The target was a uracil-DNA glycosylase family protein from Nonomuraea rubra.

Target sequence: MPHIQLTLLIGSHAQQHYLGTRESLTATVRRFADFLPAVLPLVHPSPLNFRWLAKNPWYEAEVLPSYVSACERPWRNG

Starting minibinder sequence: MSFHILIFELIKITINLVKNMGKKPSKKEIEKAVEKFLEKNPHYKKYYEKYKDLILNILEAIASLAAGAGYNVDIKIEMFPP

The two are predicted to dock like this:
């Protein structure tokens, strides 16, 4: 059975460090599909991001459901 | 109050739920597992209740990806404290 690693990058600091980039939270999360299926850039659900979340409703409306849709087909499920 | 600790633990709970069920849990099943954790850790209840919808949407996305990856999934979490 194949061994699958899934990496969650929560917040811009983790994303910039892991990806070796200086891109903003918005730029990284906007192009989330470039990192699927192995890497998920996510926004930390904390008060520090509340204004960003209010300004970027596409994250909850499009990005999070796309993660659901993109992976409903099992990878290498034997 | 450390949001990082709470979110990390909830992600672990969600991944374990996927592995135990062998399929994608519903949002309600995820919520039930989270609330069981909060009964044992009541100091997190205020933050969970404030951000409940966002937290559950994130956990559902993670659950879907973990379920799609199958039972041989390793989850690595990169999250820096503030």
């Amino acid at each position: 059975m194949p061994h699958i690693q899934l990496t969650l990058l929560i917040g811009s600091h983790a994303q910039q460090h892991y990806l070796g980039t200086r891109e903003s939270l918005t730029a990284t999360v906007r192009r989330f599909a470039d990192f699927l299926p192995a890497v998920l850039p996510l926004v930390h659900p904390s008060p520090l991001n509340f204004r960003w979340l209010a300004k970027n409703p596409w994250y909850e409306a499009e990005v999070l459901p796309s993660y659901v849709s993109a992976c409903e087909r099992p990878w290498r499920n034997g | 109050m450390s949001f990082h600790i709470l979110i990390f633990e909830l992600i672990k709970i969600t991944i374990n739920l996927v592995k135990n069920m062998g399929k994608k849990p519903s949002k309600k099943e995820i919520e039930k597992a989270v609330e069981k954790f909060l009964e044992k850790n009541p100091h997190y209840k205020k933050y969970y209740e404030k951000y409940k919808d966002l937290i559950l949407n994130i956990l559902e996305a993670i659950a879907s990806l973990a379920a799609g990856a199958g039972y041989n999934v390793d989850i690595k979490i990169e999250m820096f404290p503030p």

All structures and effects on binding described here were computed predictions, not measurements.

## Variant 1: K76R

The replacement K76R, in the binder's strand, was predicted to be neutral. R76 formed backbone hydrogen bonds with target L6 and L8 and lay against target T7 and Y18. The starting design could not be placed reliably on the target, leaving no earlier contacts for comparison. The replacement was not kept.

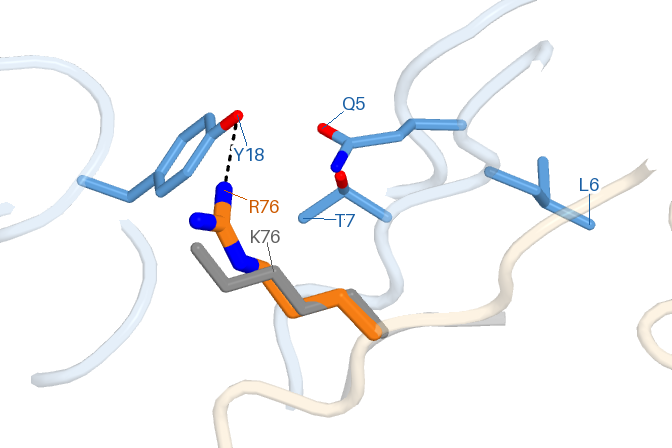
K76R near target Q5, L6, T7 and Y18, with the old side chain gray, the new one orange and target residues blue. Each close-up shows one of several predicted models, with close polar atoms joined by dashes; the text counts only contacts that most of the models share.

## Variant 2: Y51A

Y51A, in the binder's third helix, was predicted to stabilize the complex greatly. Alanine rested against target F50. The bulky tyrosine may have obstructed the helix's approach, although its own placement was uncertain. This variant became the best design so far.

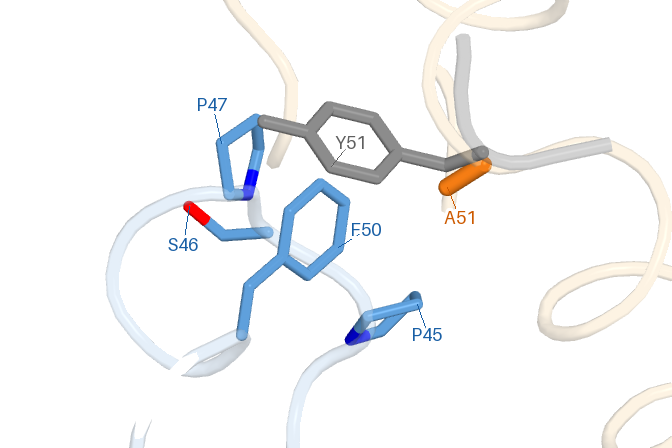
Y51A beside target P45, S46, P47 and F50.

## Variant 3: D74I

In the strand, D74I made no appreciable difference to predicted binding and was set aside. Isoleucine lost aspartate's hydrogen bond to target H3 but still touched that residue, and the backbone bonds to target I4 and L6 persisted. Strand pairing relies on main-chain atoms, which may explain why such different side chains were tolerated.

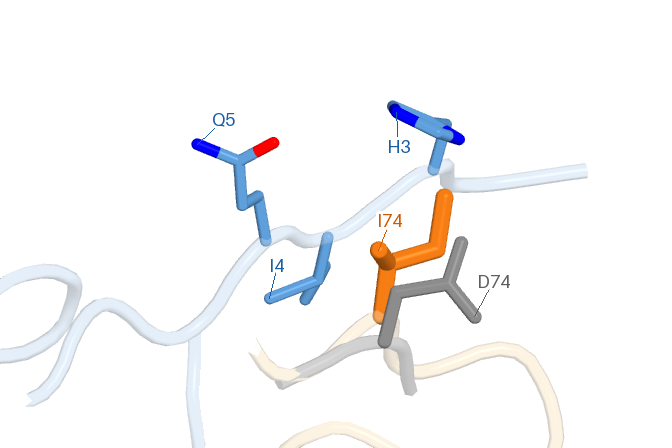
D74I alongside target H3, I4 and Q5.

## Variant 4: A51N and G68K

Together, the third-helix replacements A51N and G68K were predicted to be neutral. Asparagine met target F50 as alanine had, while position 68 exchanged a backbone hydrogen bond to target W75 for packing against target C71. Binder Y47 also gained contacts with target P45 and P47. Position 51 appeared to have room for a modest side chain, but neither replacement was retained.

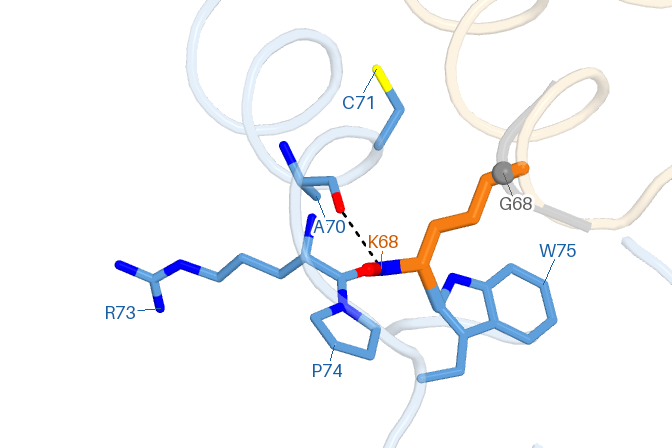
G68K near target A70, C71, R73, P74 and W75.

## Variant 5: F3Y and K76R

Combining F3Y in the first helix with K76R was predicted to be beneficial. F3 had touched target P45, S46 and P47, whereas tyrosine kept only the last. Binder Y47 gained packing on target P47 and a hydrogen bond to the backbone of target P45. R76 preserved lysine's contacts and also reached target Y18, whose ring could suit arginine's flat guanidinium group.

K76R had been tried alone only before Y51A, so neither replacement could take sole credit. Both were carried forward.

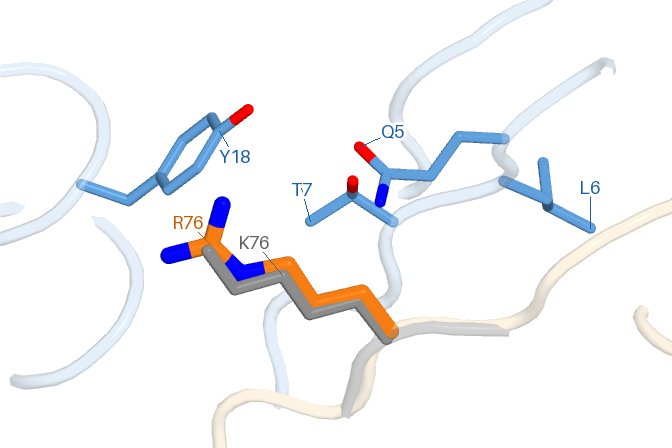
K76R with target Q5, L6, T7 and Y18.

## Variant 6: S64D

A large destabilization was predicted for S64D in the third helix, and serine stayed. Both side chains touched target V68, but holding a carboxylate against a nonpolar residue probably carried a cost in lost hydration. Despite some new contacts elsewhere, binder I7, E60 and I62 parted from target H44, V68 and L42, respectively.

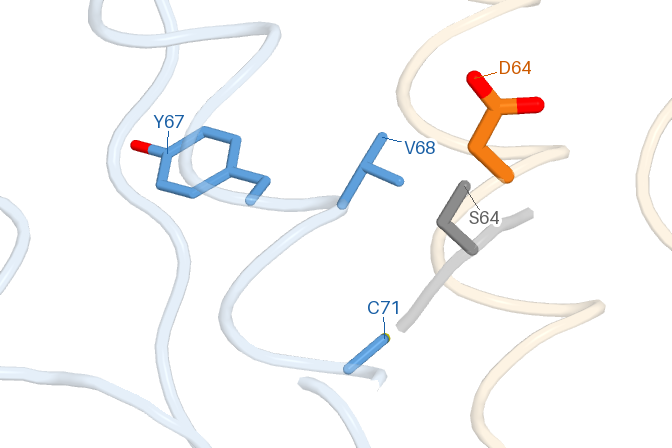
S64D facing target Y67, V68 and C71.

## Variant 7: Y47K and I55T

Y47K and I55T, both in the third helix, were predicted to be deleterious as a pair and were dropped. Y47 had covered target P45 and P47 and hydrogen-bonded to the former's backbone; lysine found no lasting partner. T55 only grazed target P45, where isoleucine had packed. Proline rings offer nonpolar surfaces to aromatic and aliphatic groups, so either loss could have mattered.

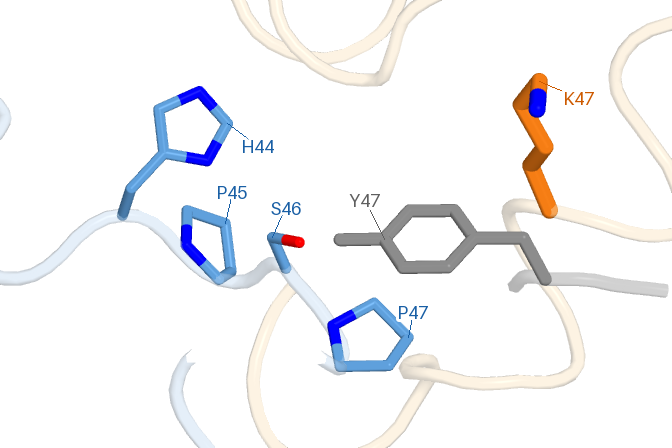
Y47K by target H44, P45, S46 and P47.

## Variant 8: I77F and M79L

The variant joining I77F in the strand with M79L in the following loop was predicted to destabilize the complex. Phenylalanine settled against target L8, which isoleucine had only brushed. Leucine kept methionine's contact with target I10 but lost target H44. Its shorter reach may have been responsible, though the two effects were not separated. Neither replacement was kept.

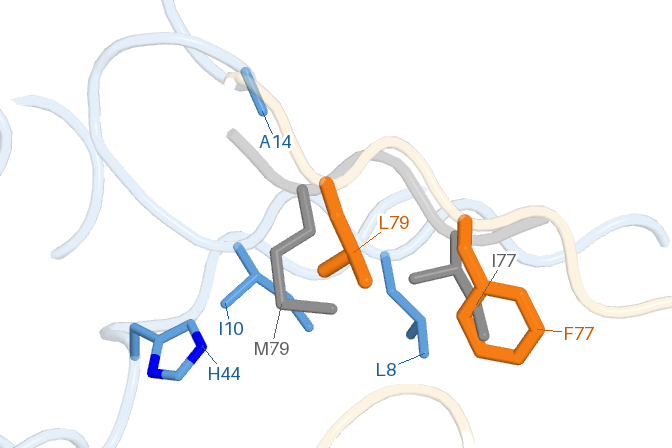
I77F and M79L near target L8, I10, A14 and H44.

## Variant 9: L65K and E78R

L65K in the third helix and E78R in the strand were jointly predicted to stabilize the complex. Like leucine, K65 lay against target L6, L40 and Y67, presumably using its hydrocarbon stem. R78 retained glutamate's packing on target L9 and backbone bonds with target L8 and I10.

These unchanged contacts did not explain the gain, though the added positive charge may have contributed. Both replacements entered the best design so far.

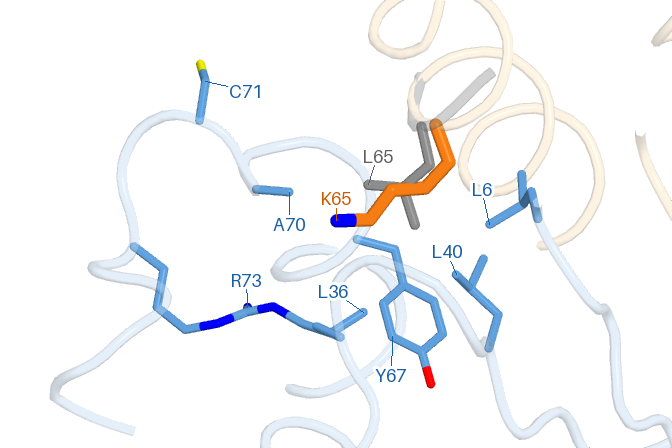
L65K among target residues including L6, L36, L40 and Y67.

## Variant 10: A61V and D74H

Pairing A61V in the third helix with D74H in the strand was predicted to be strongly deleterious, and both were discarded. Valine still faced target Y67, while histidine kept the strand pairing but lost target Q5. Farther away, binder I7 left target H44, and binder Y47 lost its hydrogen bond to target P45. Such distant changes suggested that the helices had shifted.

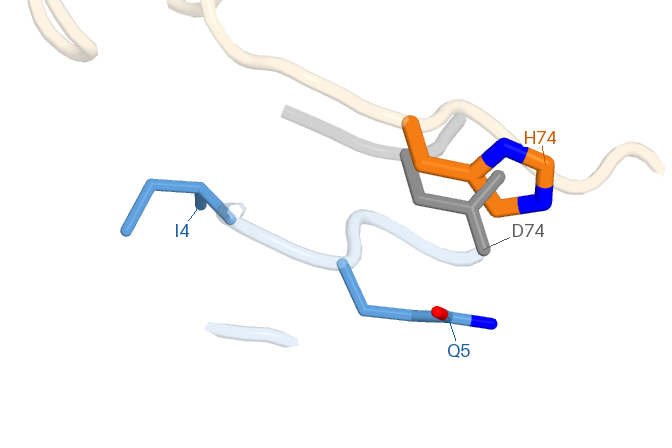
D74H next to target I4 and Q5.

## Variant 11: R78E and F80Y

The reversal R78E, made with F80Y in the terminal loop, was predicted to destabilize the complex. Position 78 kept its contacts despite the opposite charge. F80 had touched target H13, A14 and H17, and tyrosine lost the last of these. Binder Y47 again lost its hydrogen bond. Either the negative charge or the added hydroxyl could have been unfavorable, and neither was adopted.

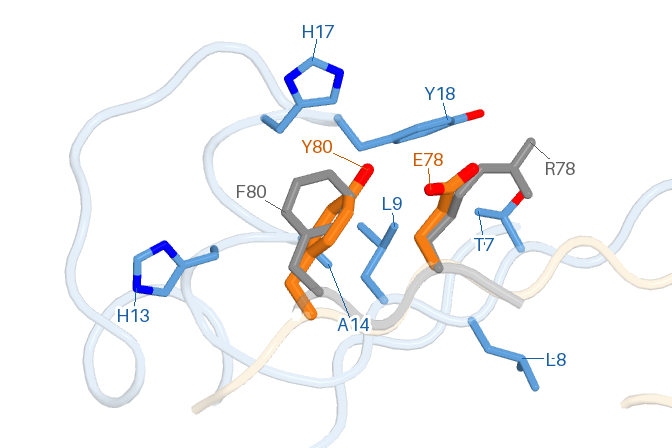
R78E and F80Y near target residues including L9, H13, A14 and H17.

## Variant 12: I58F and V73T

With I58F in the third helix and V73T in the loop before the strand, the complex was predicted to be far less stable. Phenylalanine kept target P45 but traded target L64 for I10 and L42. Threonine brought a polar group to target I4, where valine had made only glancing contact with target I4 and L6. Binder A51 also separated from target F50. The pair was rejected, without showing which replacement was responsible.

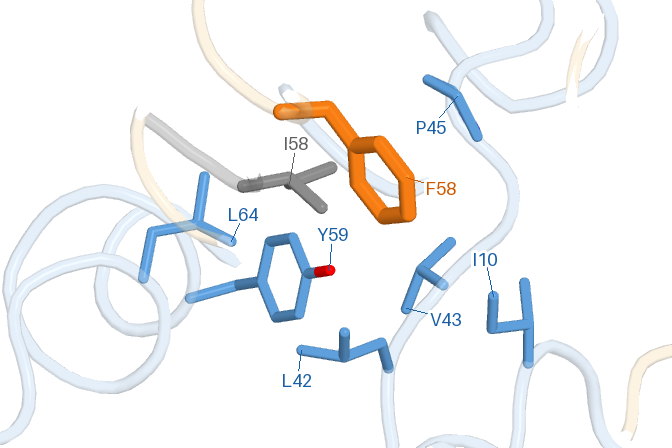
I58F amid target I10, L42, V43, P45, Y59 and L64.

## Variant 13: I58F and R78E

I58F combined with R78E was predicted to be deleterious and was not retained. F58 made the same exchange of partners, and binder Y3 took over from Y47 in hydrogen-bonding to target P45. E78 matched arginine's contacts. Glutamate had now appeared here in two unfavorable variants, hinting that charge mattered more than packing.

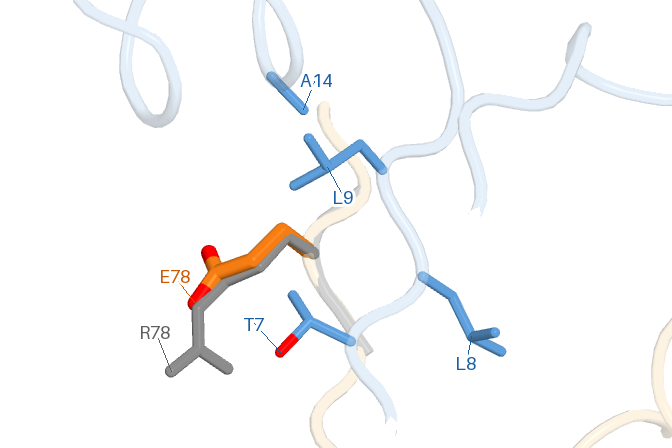
R78E beside target T7, L8, L9 and A14.

## Variant 14: I58F

On its own, I58F was predicted to be neutral, so isoleucine remained. New packing on target I10 and L42 may have offset the loss of target L64 and of binder Y47's hydrogen bond. This result pointed to V73T and R78E as the sources of the two preceding setbacks, at least in the presence of F58.

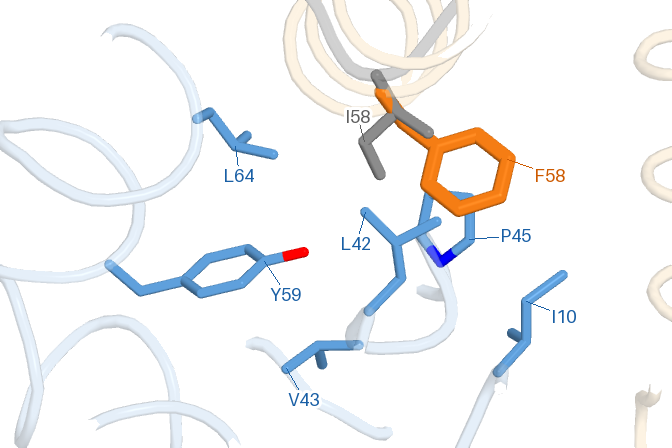
I58F surrounded by target I10, L42, V43, P45, Y59 and L64.

## Variant 15: A61V

A61V alone was predicted to destabilize the complex severely and was rejected. Valine touched target Y67 just as alanine had, but binder I7, I58 and I62 lost target H44, L64 and L42, respectively. The branched side chain probably wedged the helix out of its close fit. This replacement was sufficient to account for variant 10, leaving the effect of D74H unknown.

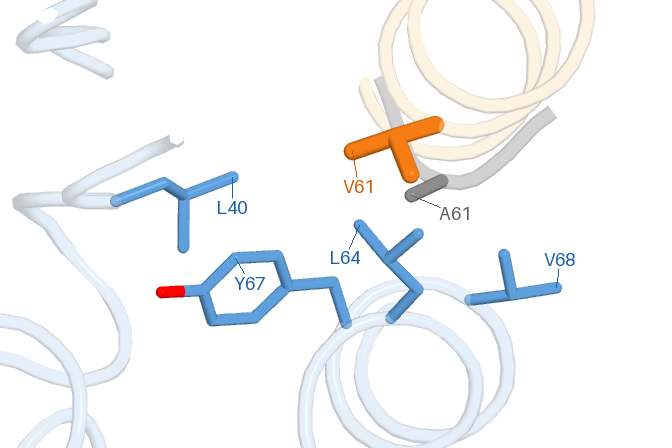
A61V opposite target L40, L64, Y67 and V68.

## Variant 16: I7N and E60M

I7N in the first helix and E60M in the third were together predicted to be highly deleterious, and neither was kept. I7 had rested on target H44 and P45, and E60 on target V68. The variant had no dependable bound arrangement, so new contacts could not be assigned. Losing nonpolar packing at position 7 was a plausible cause, but E60M could not be excluded.

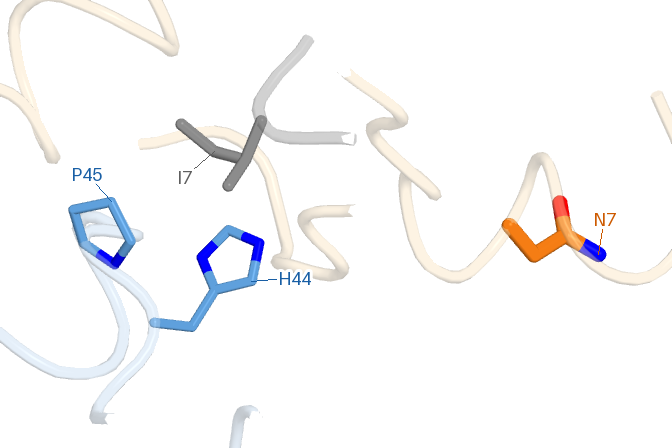
I7N near target H44 and P45, with the variant superimposed on the earlier design's pose.

## The resulting design

Variant 9 was the best overall, carrying F3Y, Y51A, L65K, K76R and E78R. Its interface was modelled with confidence, and its predicted binding was far better than that of the starting design.

Final sequence: MSYHILIFELIKITINLVKNMGKKPSKKEIEKAVEKFLEKNPHYKKYYEKAKDLILNILEAIASKAAGAGYNVDIRIRMFPP

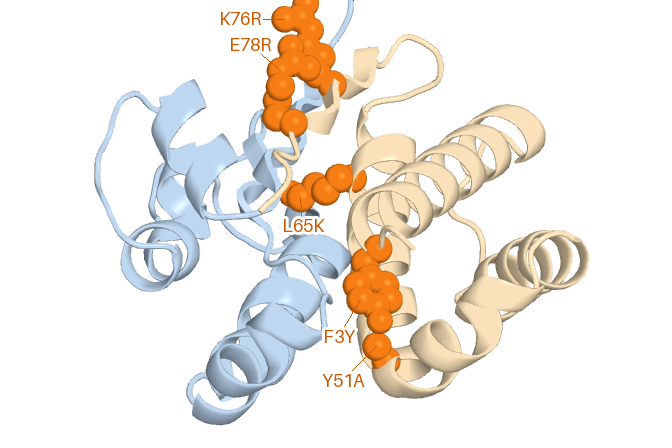
The final complex, with the target pale blue, the binder pale orange and side chains that differ from the start as orange spheres.

## What the predictions favored

The predictions favored a binder strand paired with target I4, L6, L8 and I10 through the backbone of positions 74, 76 and 78. Position 74 accepted aspartate or isoleucine, arginine at 76 belonged to a beneficial pair, and arginine appeared preferable to glutamate at 78. Binder M79 and F80 extended the interface to target H44, H13 and H17.

Around target P45 and P47, the preferred design used aromatic or aliphatic side chains: binder Y3, I7, Y47, I55 and I58, with phenylalanine tolerated at 58. The third helix fared best with alanine at 51 and 61, facing target F50 and Y67, serine at 64, and a side chain at 65 able to cover target L6, L40 and Y67.

The clearest things to avoid were tyrosine at binder position 51, valine at 61 and aspartate at 64. Polar replacements at 7, 47, 55 and 73 were also disfavored, though that evidence came only from paired changes.